Researcher: Two sequences to start from, both numbered sequentially along the chain, so the nanobody numbers are not a standard antibody scheme.
Target, the three component ABC system middle component from Alicyclobacillus, possibly one domain of it: MGIENLAELSFNPFHMARIIMYFLSAAGGAASFPRVYLVLPMVLYDPSRSVLMRANARSSLYSLFLDDQSKREHLAGLQRRYMEYKPLTNESLVVGASREWLKVDSTIAVSQLVRYQDITEPNLRGLYKAAHYLGVILHKEPHDARVFMSLGVYPV
Binder, a nanobody and the first template: QVQLVESGGGSAQPGGSLRLSCAVSGSLVFVVTIGWFRQAPGKQRELVARIDKLFGTTNYADSVKGRFTISRDNGWNTVYLQSNSLKPEDSAVYYCNVRKYSVSLGRDVDYWGQGTQVTVSS

The two are predicted to dock like this:
Amino acid sequence: MGIENLAELSFNPFHMARIIMYFLSAAGGAASFPRVYLVLPMVLYDPSRSVLMRANARSSLYSLFLDDQSKREHLAGLQRRYMEYKPLTNESLVVGASREWLKVDSTIAVSQLVRYQDITEPNLRGLYKAAHYLGVILHKEPHDARVFMSLGVYPV
Amino acid sequence: QVQLVESGGGSAQPGGSLRLSCAVSGSLVFVVTIGWFRQAPGKQRELVARIDKLFGTTNYADSVKGRFTISRDNGWNTVYLQSNSLKPEDSAVYYCNVRKYSVSLGRDVDYWGQGTQVTVSS
Repeated sequence: MGIENLAELSFNPFHMARIIMYFLSAAGGAASFPRVYLVLPMVLYDPSRSVLMRANARSSLYSLFLDDQSKREHLAGLQRRYMEYKPLTNESLVVGASREWLKVDSTIAVSQLVRYQDITEPNLRGLYKAAHYLGVILHKEPHDARVFMSLGVYPV
Repeated sequence: QVQLVESGGGSAQPGGSLRLSCAVSGSLVFVVTIGWFRQAPGKQRELVARIDKLFGTTNYADSVKGRFTISRDNGWNTVYLQSNSLKPEDSAVYYCNVRKYSVSLGRDVDYWGQGTQVTVSS
């Protein structure tokens, strides 16, 4: 399949699992369950994805989203999207584990590191770059509770 | 749980223009594409133009390339079809379409408006 038809991929849980792999690869190879549920609602939302696509290795959660009010607007509706994406994230973890792309245990780990730099189609590369930099910035934060408080998300 | 309301249809002379609008309400979570299809009497419903929600990539039927332009507002509350250089062959009922992924069904589901008639007189 040519990647020019990304709309035809839909929200296929196999493709969603690939997105999670890019996040985990940049997050030290593994992350807690609550953090993984942030991936799809942030990466698949244009305003937050655009911010993440412009990130670099020195970026932080604070510098990208939190250090003034205009940046915080890129997180609008995140609580609702966190909840709405849970079933898709659940399905993506199931298929990722069945394909041995992910190991779902007390944490969620990627079985094989992936690099967005290896992707030639620019739309797909940008999508995976956003997932990657979400991994980078969240990995800099040691405490889940602080991450969720900072984002205004209640992980029920 | 997406509602679609078309407007802007009507009559035009050959070479004329019409601008169709689709008011989109409801949740945009899992929306794959938004676009326009049309159906002339005795013909199958065909794609006219659509825009990919994630990347904003547009796709046009060959028969309308260069004459029709799909666009949207920043919030995706309204999607437009600017239809220029109209021909009698463009006469059809035009339908707004949203394609949305259903987690429960494991597949994409199409939502349709009621349609708006476009008639290009000869």
Where does the binder sit?

Modeller: On a largely greasy helical surface with charged residues around it. In CDR1, binder Val29 lies against target Glu84 and Tyr85, Phe30 against Phe11, Tyr85 and Leu88, and Val32 against Ala7, Ser10 and Phe11. In CDR2, Asp52 meets Ala7, Leu54 meets Leu44 and Leu127 while its backbone hydrogen-bonds to Arg49, and Phe55 meets Leu6, Asn123 and Leu127. In CDR3, Tyr101 rests on Phe11, and Val103 on Pro87 and Leu88. Every structure here is a model, and every effect on binding is a computed interface score, not a laboratory result.

Researcher: How should the F30H + L54W mutant, with one replacement in CDR1 and one in CDR2, be ranked against the template in binding the target?

Modeller: Far below it, by prediction. Phe30 and Leu54 both make greasy contacts in the template, and Leu54 adds its backbone bond to Arg49. The mutant gets no reliable placement, so there are no new contacts to read. Possibly the more polar His30 and the much bulkier Trp54 both fit poorly, but the pair can't be separated. The template stays.

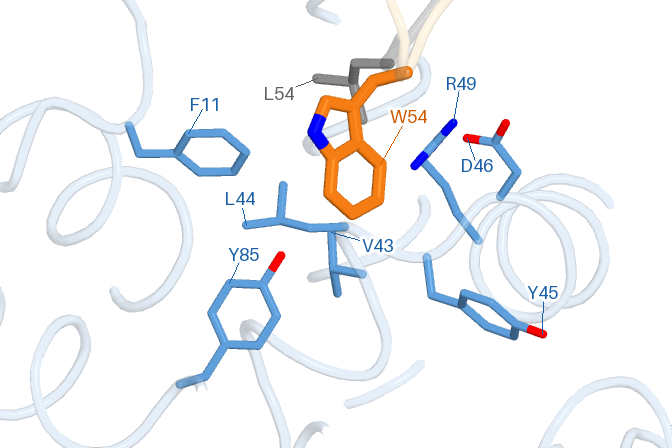
L54W in orange over the old side chain in gray, laid onto the earlier design's pose, with target residues including Leu44, Asp46 and Arg49 in blue. The close-ups each come from a single predicted structure, whose polar contacts are dashed; some don't hold up in repeat predictions, and the text doesn't count them.

Researcher: Does the V29A + F30P + D52S mutant lose or gain affinity relative to the template?

Modeller: It is predicted to lose affinity. Ala29 keeps Tyr85 but drops Glu84, Pro30 keeps Phe11 and Tyr85 but drops Leu88, and Ser52 gives up Ala7 for a glancing touch on Leu6. Ser27 gains a hydrogen bond to Glu84 and Tyr101 reaches Leu88, apparently without making up the difference. Smaller side chains covering less of the surface is a likely reason. The template is unchanged.

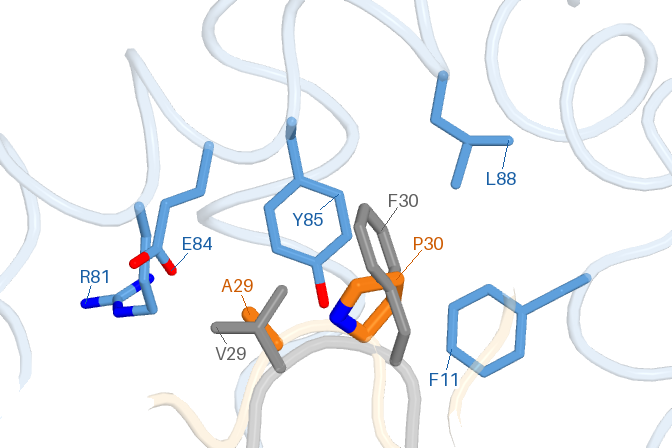
V29A and F30P, with target residues Phe11, Arg81, Glu84, Tyr85 and Leu88.

Researcher: Explain whether V29T + L54I, in CDR1 and CDR2, gains or loses affinity for the target compared with the template.

Modeller: It gains affinity, according to the prediction. Thr29 still lies against Glu84 and Tyr85 and now hydrogen-bonds to Glu84, which a valine side chain cannot do. Ile54 trades Leu44 and Leu127 for Ser10 and Phe11, keeping the backbone bond to Arg49. Nearby, Lys53 forms a salt bridge with Asp46, and Trp76, in the framework, hydrogen-bonds to it. The added polar contacts may explain the gain, though not which replacement matters more. Both carry forward into the new template.

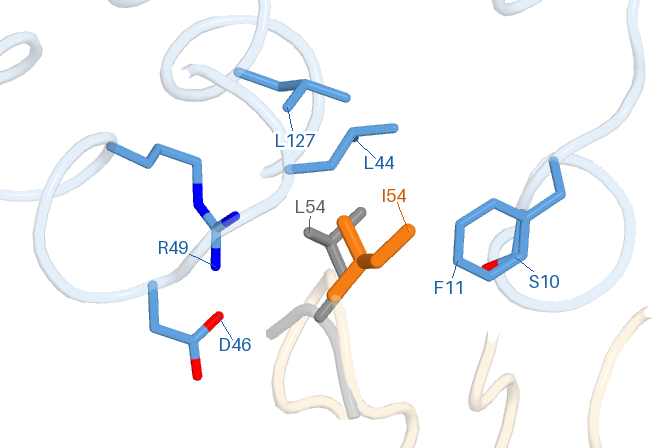
L54I, with target residues including Ser10, Phe11, Leu44, Arg49 and Leu127.

Researcher: Would V32H + F55S + Y101W, one replacement in each CDR, hurt how this binder sticks to the target?

Modeller: Yes, it's predicted to hurt badly. In the template, Val32 sits on Ala7, Ser10 and Phe11, Phe55 on Leu6, Asn123, Leu124 and Leu127, and Tyr101 on Phe11. The model can't settle on a pose for the mutant. Two greasy side chains become polar at once, which plausibly weakens the contact with this surface; the share due to Trp101 is unknown. The template stays.

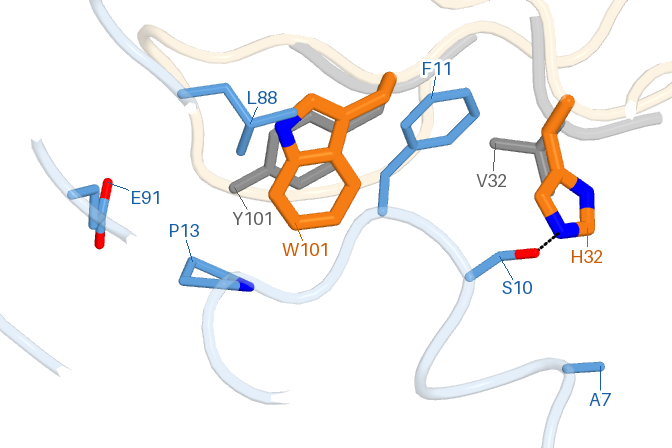
V32H and Y101W, with target residues including Ala7, Ser10, Phe11 and Leu88.

Researcher: How should V32I + I54T + Y101A be ranked against the template?

Modeller: Far below it in predicted binding. Val32, Ile54 and Tyr101 all touch Phe11, and the mutant again yields no pose worth trusting. Ala101 lacks the aromatic ring and Thr54 is more polar than isoleucine, so weaker packing around Phe11 is a reasonable guess. Val32 to Ile is a mild change, but nothing here tests it alone. The template is kept.

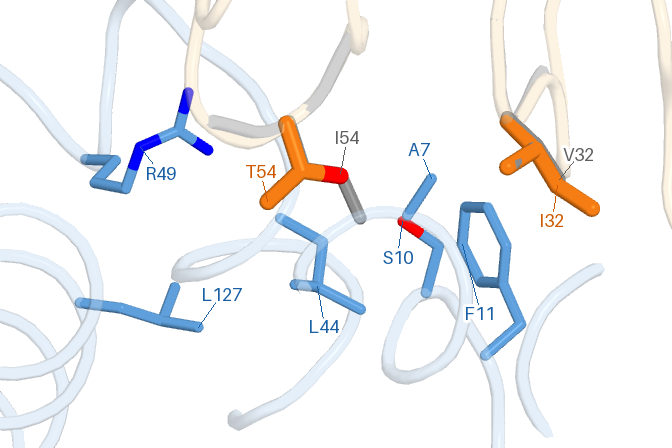
V32I and I54T laid onto the earlier design's pose, with target residues including Ala7, Ser10, Phe11 and Arg49.

Researcher: Does F30G + F55V lose or gain affinity relative to the template?

Modeller: It loses affinity, and the predicted drop is large. Phe30 covers Phe11, Tyr85 and Leu88, while Phe55 covers Leu6, Asn123, Leu124 and Leu127. No dependable pose comes back for the mutant. Losing two aromatic rings, one from each loop, probably removes too much greasy contact, although either loss might suffice. The template holds.

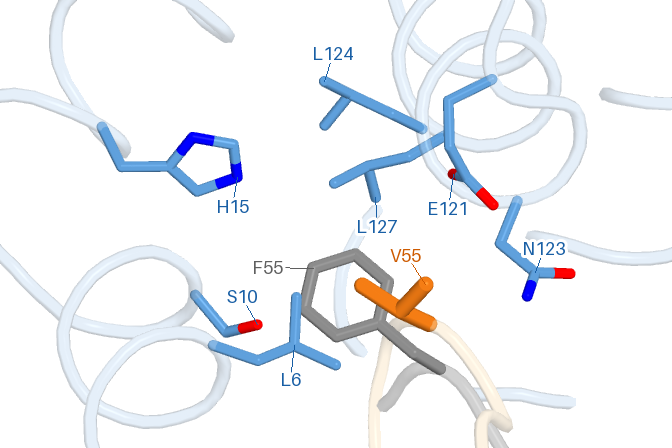
F55V, with target residues including Leu6, His15, Asn123, Leu124 and Leu127.

Researcher: Explain whether F30D + D52Q + Y101F gains or loses affinity for the target.

Modeller: It loses affinity, with a large predicted drop, and the binder settles in a different pose. Asp30 leaves Phe11, Tyr85 and Leu88 for Phe14 and Arg99, forming a salt bridge with the arginine. Asp52, whose side chain hydrogen-bonds to the backbone of Ala7 in the template, becomes a glutamine resting on Phe11. Phe101 moves from Phe11 to Phe14, His15, Arg18 and target Trp101. A charge at position 30 probably suits the original greasy patch poorly. The template stays.

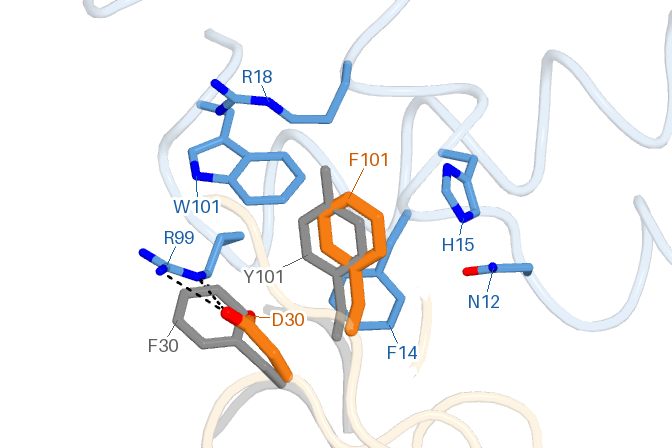
F30D and Y101F, with the old binder laid onto the new pose and target residues including Phe14, His15, Arg18 and Arg99.

Researcher: Would V31E + K53D, in CDR1 and CDR2, hurt how this binder sticks to the target?

Modeller: Yes, severely, the prediction says. Val31 only grazes Phe11, whereas Lys53 holds a salt bridge with Asp46. The mutant has no credible pose. Asp53 would put a negative charge where a positive one had paired with Asp46, so repulsion is a plausible cause, but Glu31 may contribute too. The template is unchanged.

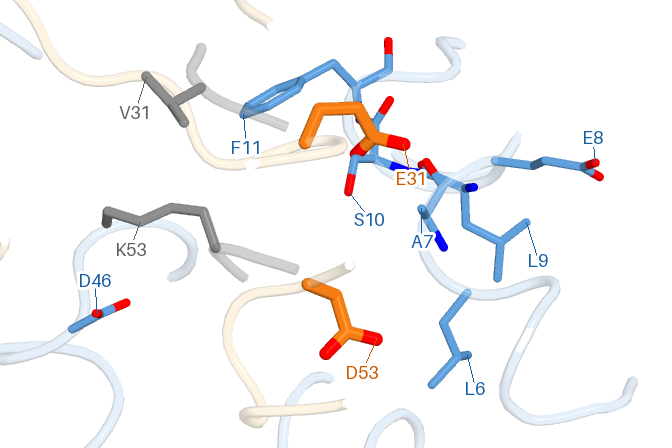
V31E and K53D laid onto the earlier design's pose, with target residues including Phe11 and Asp46.

Researcher: How should F30D + T57N be ranked against the template?

Modeller: Far below it, as modelled. The pose shifts, and Asp30 again swaps its greasy neighbours for Phe14 and a salt bridge with Arg99. Thr57 rests on Ile3 in the template; Asn57 has no lasting contact. Asp30 appears in both mutants that adopt this other pose, which makes it a suspect, though it has never been tried alone. The template remains.

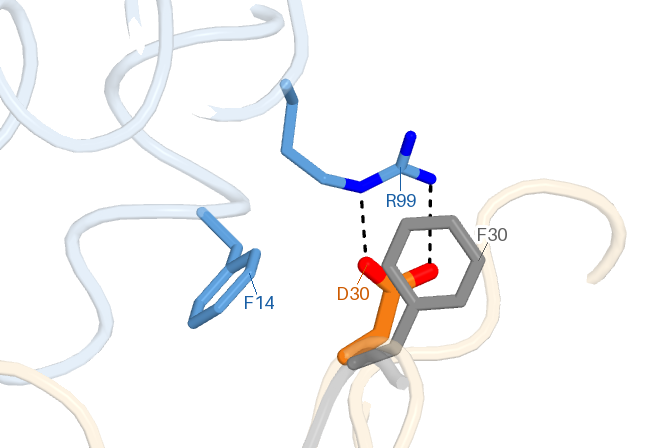
F30D, with the old binder laid onto the new pose and target residues Phe14 and Arg99.

Researcher: Does S27K + F55Y lose or gain affinity relative to the template?

Modeller: It is expected to lose affinity. Lys27 turns a slight touch on Glu84 into a salt bridge. Tyr55 keeps Leu6, Asn123 and Leu127 and hydrogen-bonds to His15, but gives up Leu124. Lys53 also loses its salt bridge with Asp46. That loss may offset the new polar contacts, but the contacts alone don't settle it. The template stays.

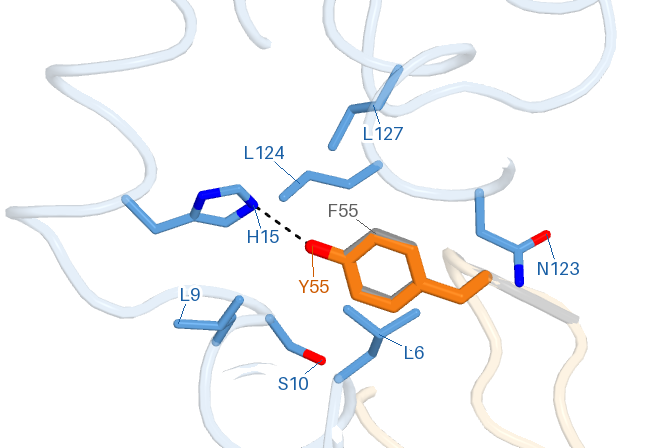
F55Y, with target residues including Leu6, His15, Asn123, Leu124 and Leu127.

Researcher: Explain whether F30G + D52G gains or loses affinity for the target.

Modeller: Neither; predicted affinity is about the same. Gly30 merely brushes Phe11 and Tyr85, and Gly52 loses Ala7 for a faint touch on Glu8. Val32 lets go of Ala7 and Ser10, and Phe55 of Leu6. In return, Ser27 hydrogen-bonds to Glu84, Phe55 reaches Glu8 and Tyr101 reaches Asn12. These gains may balance the losses, so Phe30 does not look indispensable in every context. Neither glycine is carried forward.

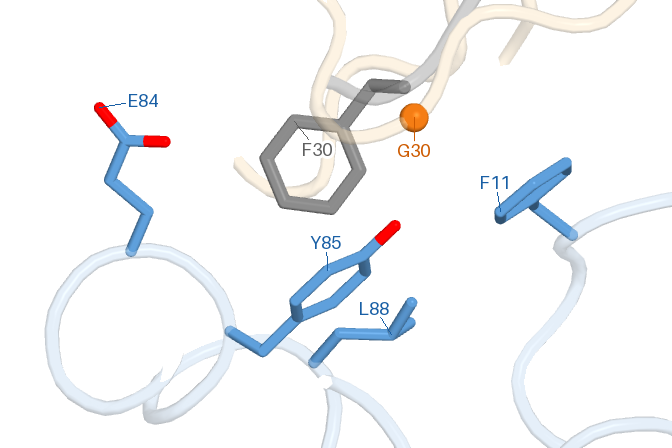
F30G, with target residues Phe11, Glu84, Tyr85 and Leu88.

Researcher: Would T29D + F55Y + Y101L hurt how this binder sticks to the target?

Modeller: Yes, a large loss is predicted. Asp29 trades its contacts with Glu84 and Tyr85 for Arg81 and a salt bridge with Arg80, but its negative charge lies near Glu84. Tyr55 gains neighbours, including Leu9 and Ser10, and hydrogen bonds to His15 and the backbone of Leu9. Leu101 stays on Phe11. Elsewhere, Phe30 loses Leu88 and Ile54 loses its backbone bond to Arg49. Repulsion from Glu84 is a likely contributor, not a proven one. The template holds.

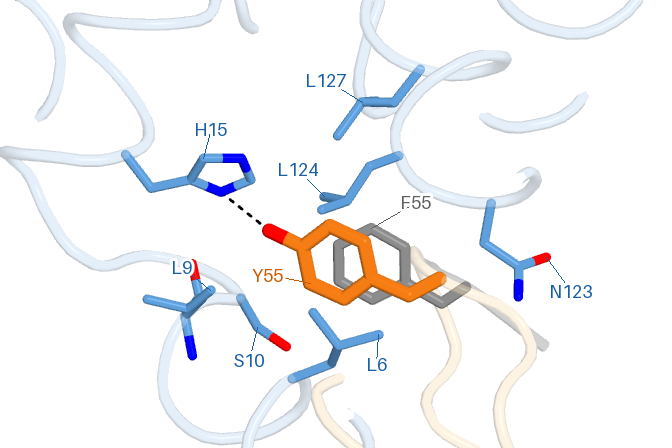
F55Y in this mutant, with target residues including Leu6, Leu9, Ser10, His15 and Asn123.

Researcher: How should V31W + F55D be ranked against the template?

Modeller: Far below it, on the computed ranking. Val31 has only slight contact with Phe11, while Phe55 is buried among Leu6, Asn123, Leu124 and Leu127. The mutant has no pose that can be relied on. A charged Asp55 probably suits those leucines badly, but the bulky Trp31 could also be at fault. The template is kept.

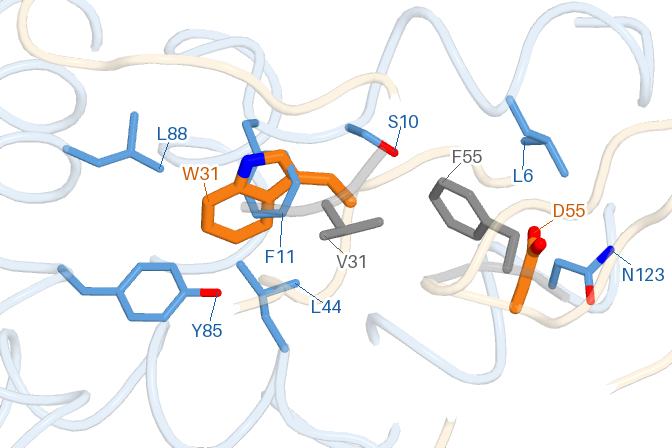
V31W and F55D laid onto the earlier design's pose, with target residues including Leu6, Phe11, Tyr85 and Asn123.

Researcher: Does F30M + D52L, in CDR1 and CDR2, lose or gain affinity relative to the template?

Modeller: It gains affinity in the prediction. Met30 keeps all three of Phe30's neighbours: Phe11, Tyr85 and Leu88. Leu52 gives up the side-chain hydrogen bond to the backbone of Ala7 but spreads over Ile3, Leu6 and Ala7. Arg50 gains a salt bridge with Glu4 and Asn59 reaches Ile3, while Ile54 loses Phe11 and Trp76 its bond to Asp46. A greasy side chain at 52 plausibly suits those neighbours better than a charged one. Both replacements join the template.

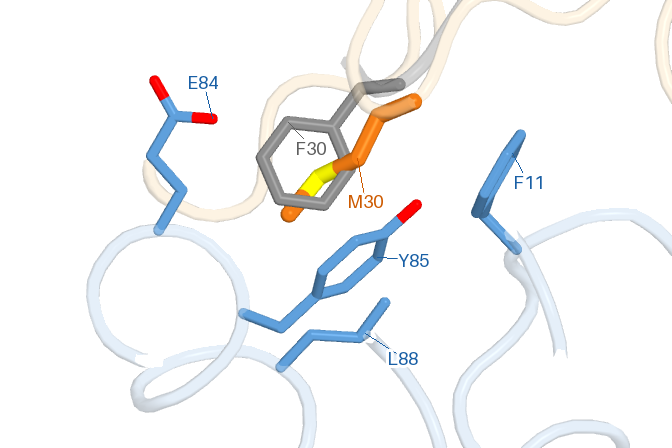
F30M, with target residues Phe11, Glu84, Tyr85 and Leu88.

Researcher: Explain whether V31I + I34L + T57S gains or loses affinity for the target.

Modeller: It gains affinity, again as a prediction. The replaced residues explain little: Ile31 still only skims Phe11, Leu34 has no steady contact, as before, and Ser57 keeps a light touch on Asn123 but not on Ile3. Elsewhere, Met30 gains a backbone hydrogen bond to Tyr85 and Ile54 meets Leu44, while Arg50 loses its salt bridge with Glu4. The cause stays open. All three replacements carry forward.

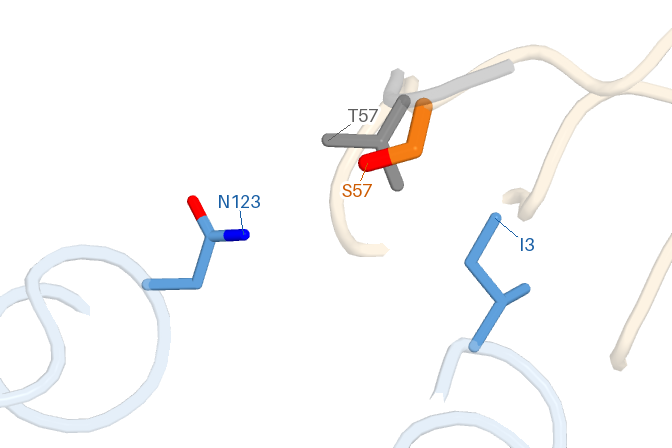
T57S, with target residues Ile3 and Asn123.

Researcher: Would I31V + S102N, in CDR1 and CDR3, hurt how this binder sticks to the target?

Modeller: No, likely no real effect. Val31 touches Phe11 as lightly as Ile31 does, and neither Ser102 nor Asn102 makes steady contact. Val32 regains Ser10, and salt bridges return from Arg50 to Glu4 and from Lys53 to Asp46, but Met30 loses its backbone bond to Tyr85. Those shifts may cancel out. The template stays as it is.

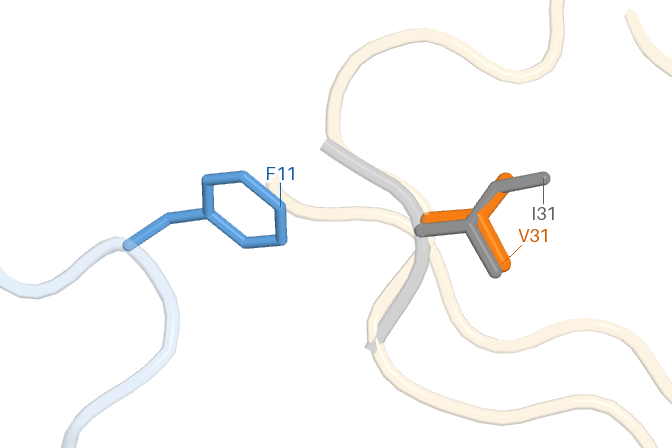
I31V, with target residue Phe11.

Researcher: Which design is best overall, then?

Modeller: The template carrying V29T + F30M + V31I + I34L + D52L + L54I + T57S. It is predicted to bind far better than the starting nanobody, with a confidently modelled interface.
Final binder: QVQLVESGGGSAQPGGSLRLSCAVSGSLTMIVTLGWFRQAPGKQRELVARILKIFGSTNYADSVKGRFTISRDNGWNTVYLQSNSLKPEDSAVYYCNVRKYSVSLGRDVDYWGQGTQVTVSS

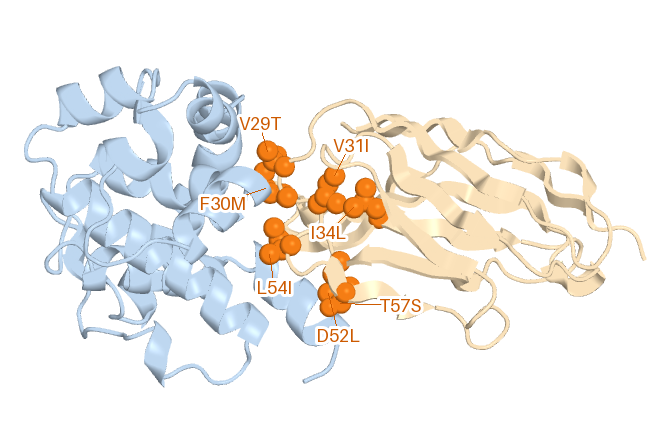
The whole final complex, target in pale blue and binder in pale orange, with side chains that differ from the start as orange spheres.

Researcher: What does this target want from a binder?

Modeller: The predictions favor greasy side chains over the helices and polar ones where they can pair with charges. Position 30 faces Phe11, Tyr85 and Leu88: methionine or phenylalanine serves well, aspartate goes with a shifted pose, and glycine was tolerated only alongside D52G. At 52, leucine looks good near Ile3, Leu6 and Ala7, though it arrived with F30M.

Threonine suits 29, where it can hydrogen-bond to Glu84; aspartate there risks repulsion. Isoleucine at 54 keeps the backbone bond to Arg49, while the mutants with tryptophan or threonine there did badly. Keep Val32, Phe55 and Tyr101: every mutant that changed one of them was predicted worse, though always with other replacements present. Val103, never varied, covers Pro87, Leu88 and Glu91.

Near Asp46, avoid negative charge; Lys53 and Trp76 can both pair with it. And a new salt bridge or hydrogen bond is no guarantee: several mutants gained one and still ranked lower.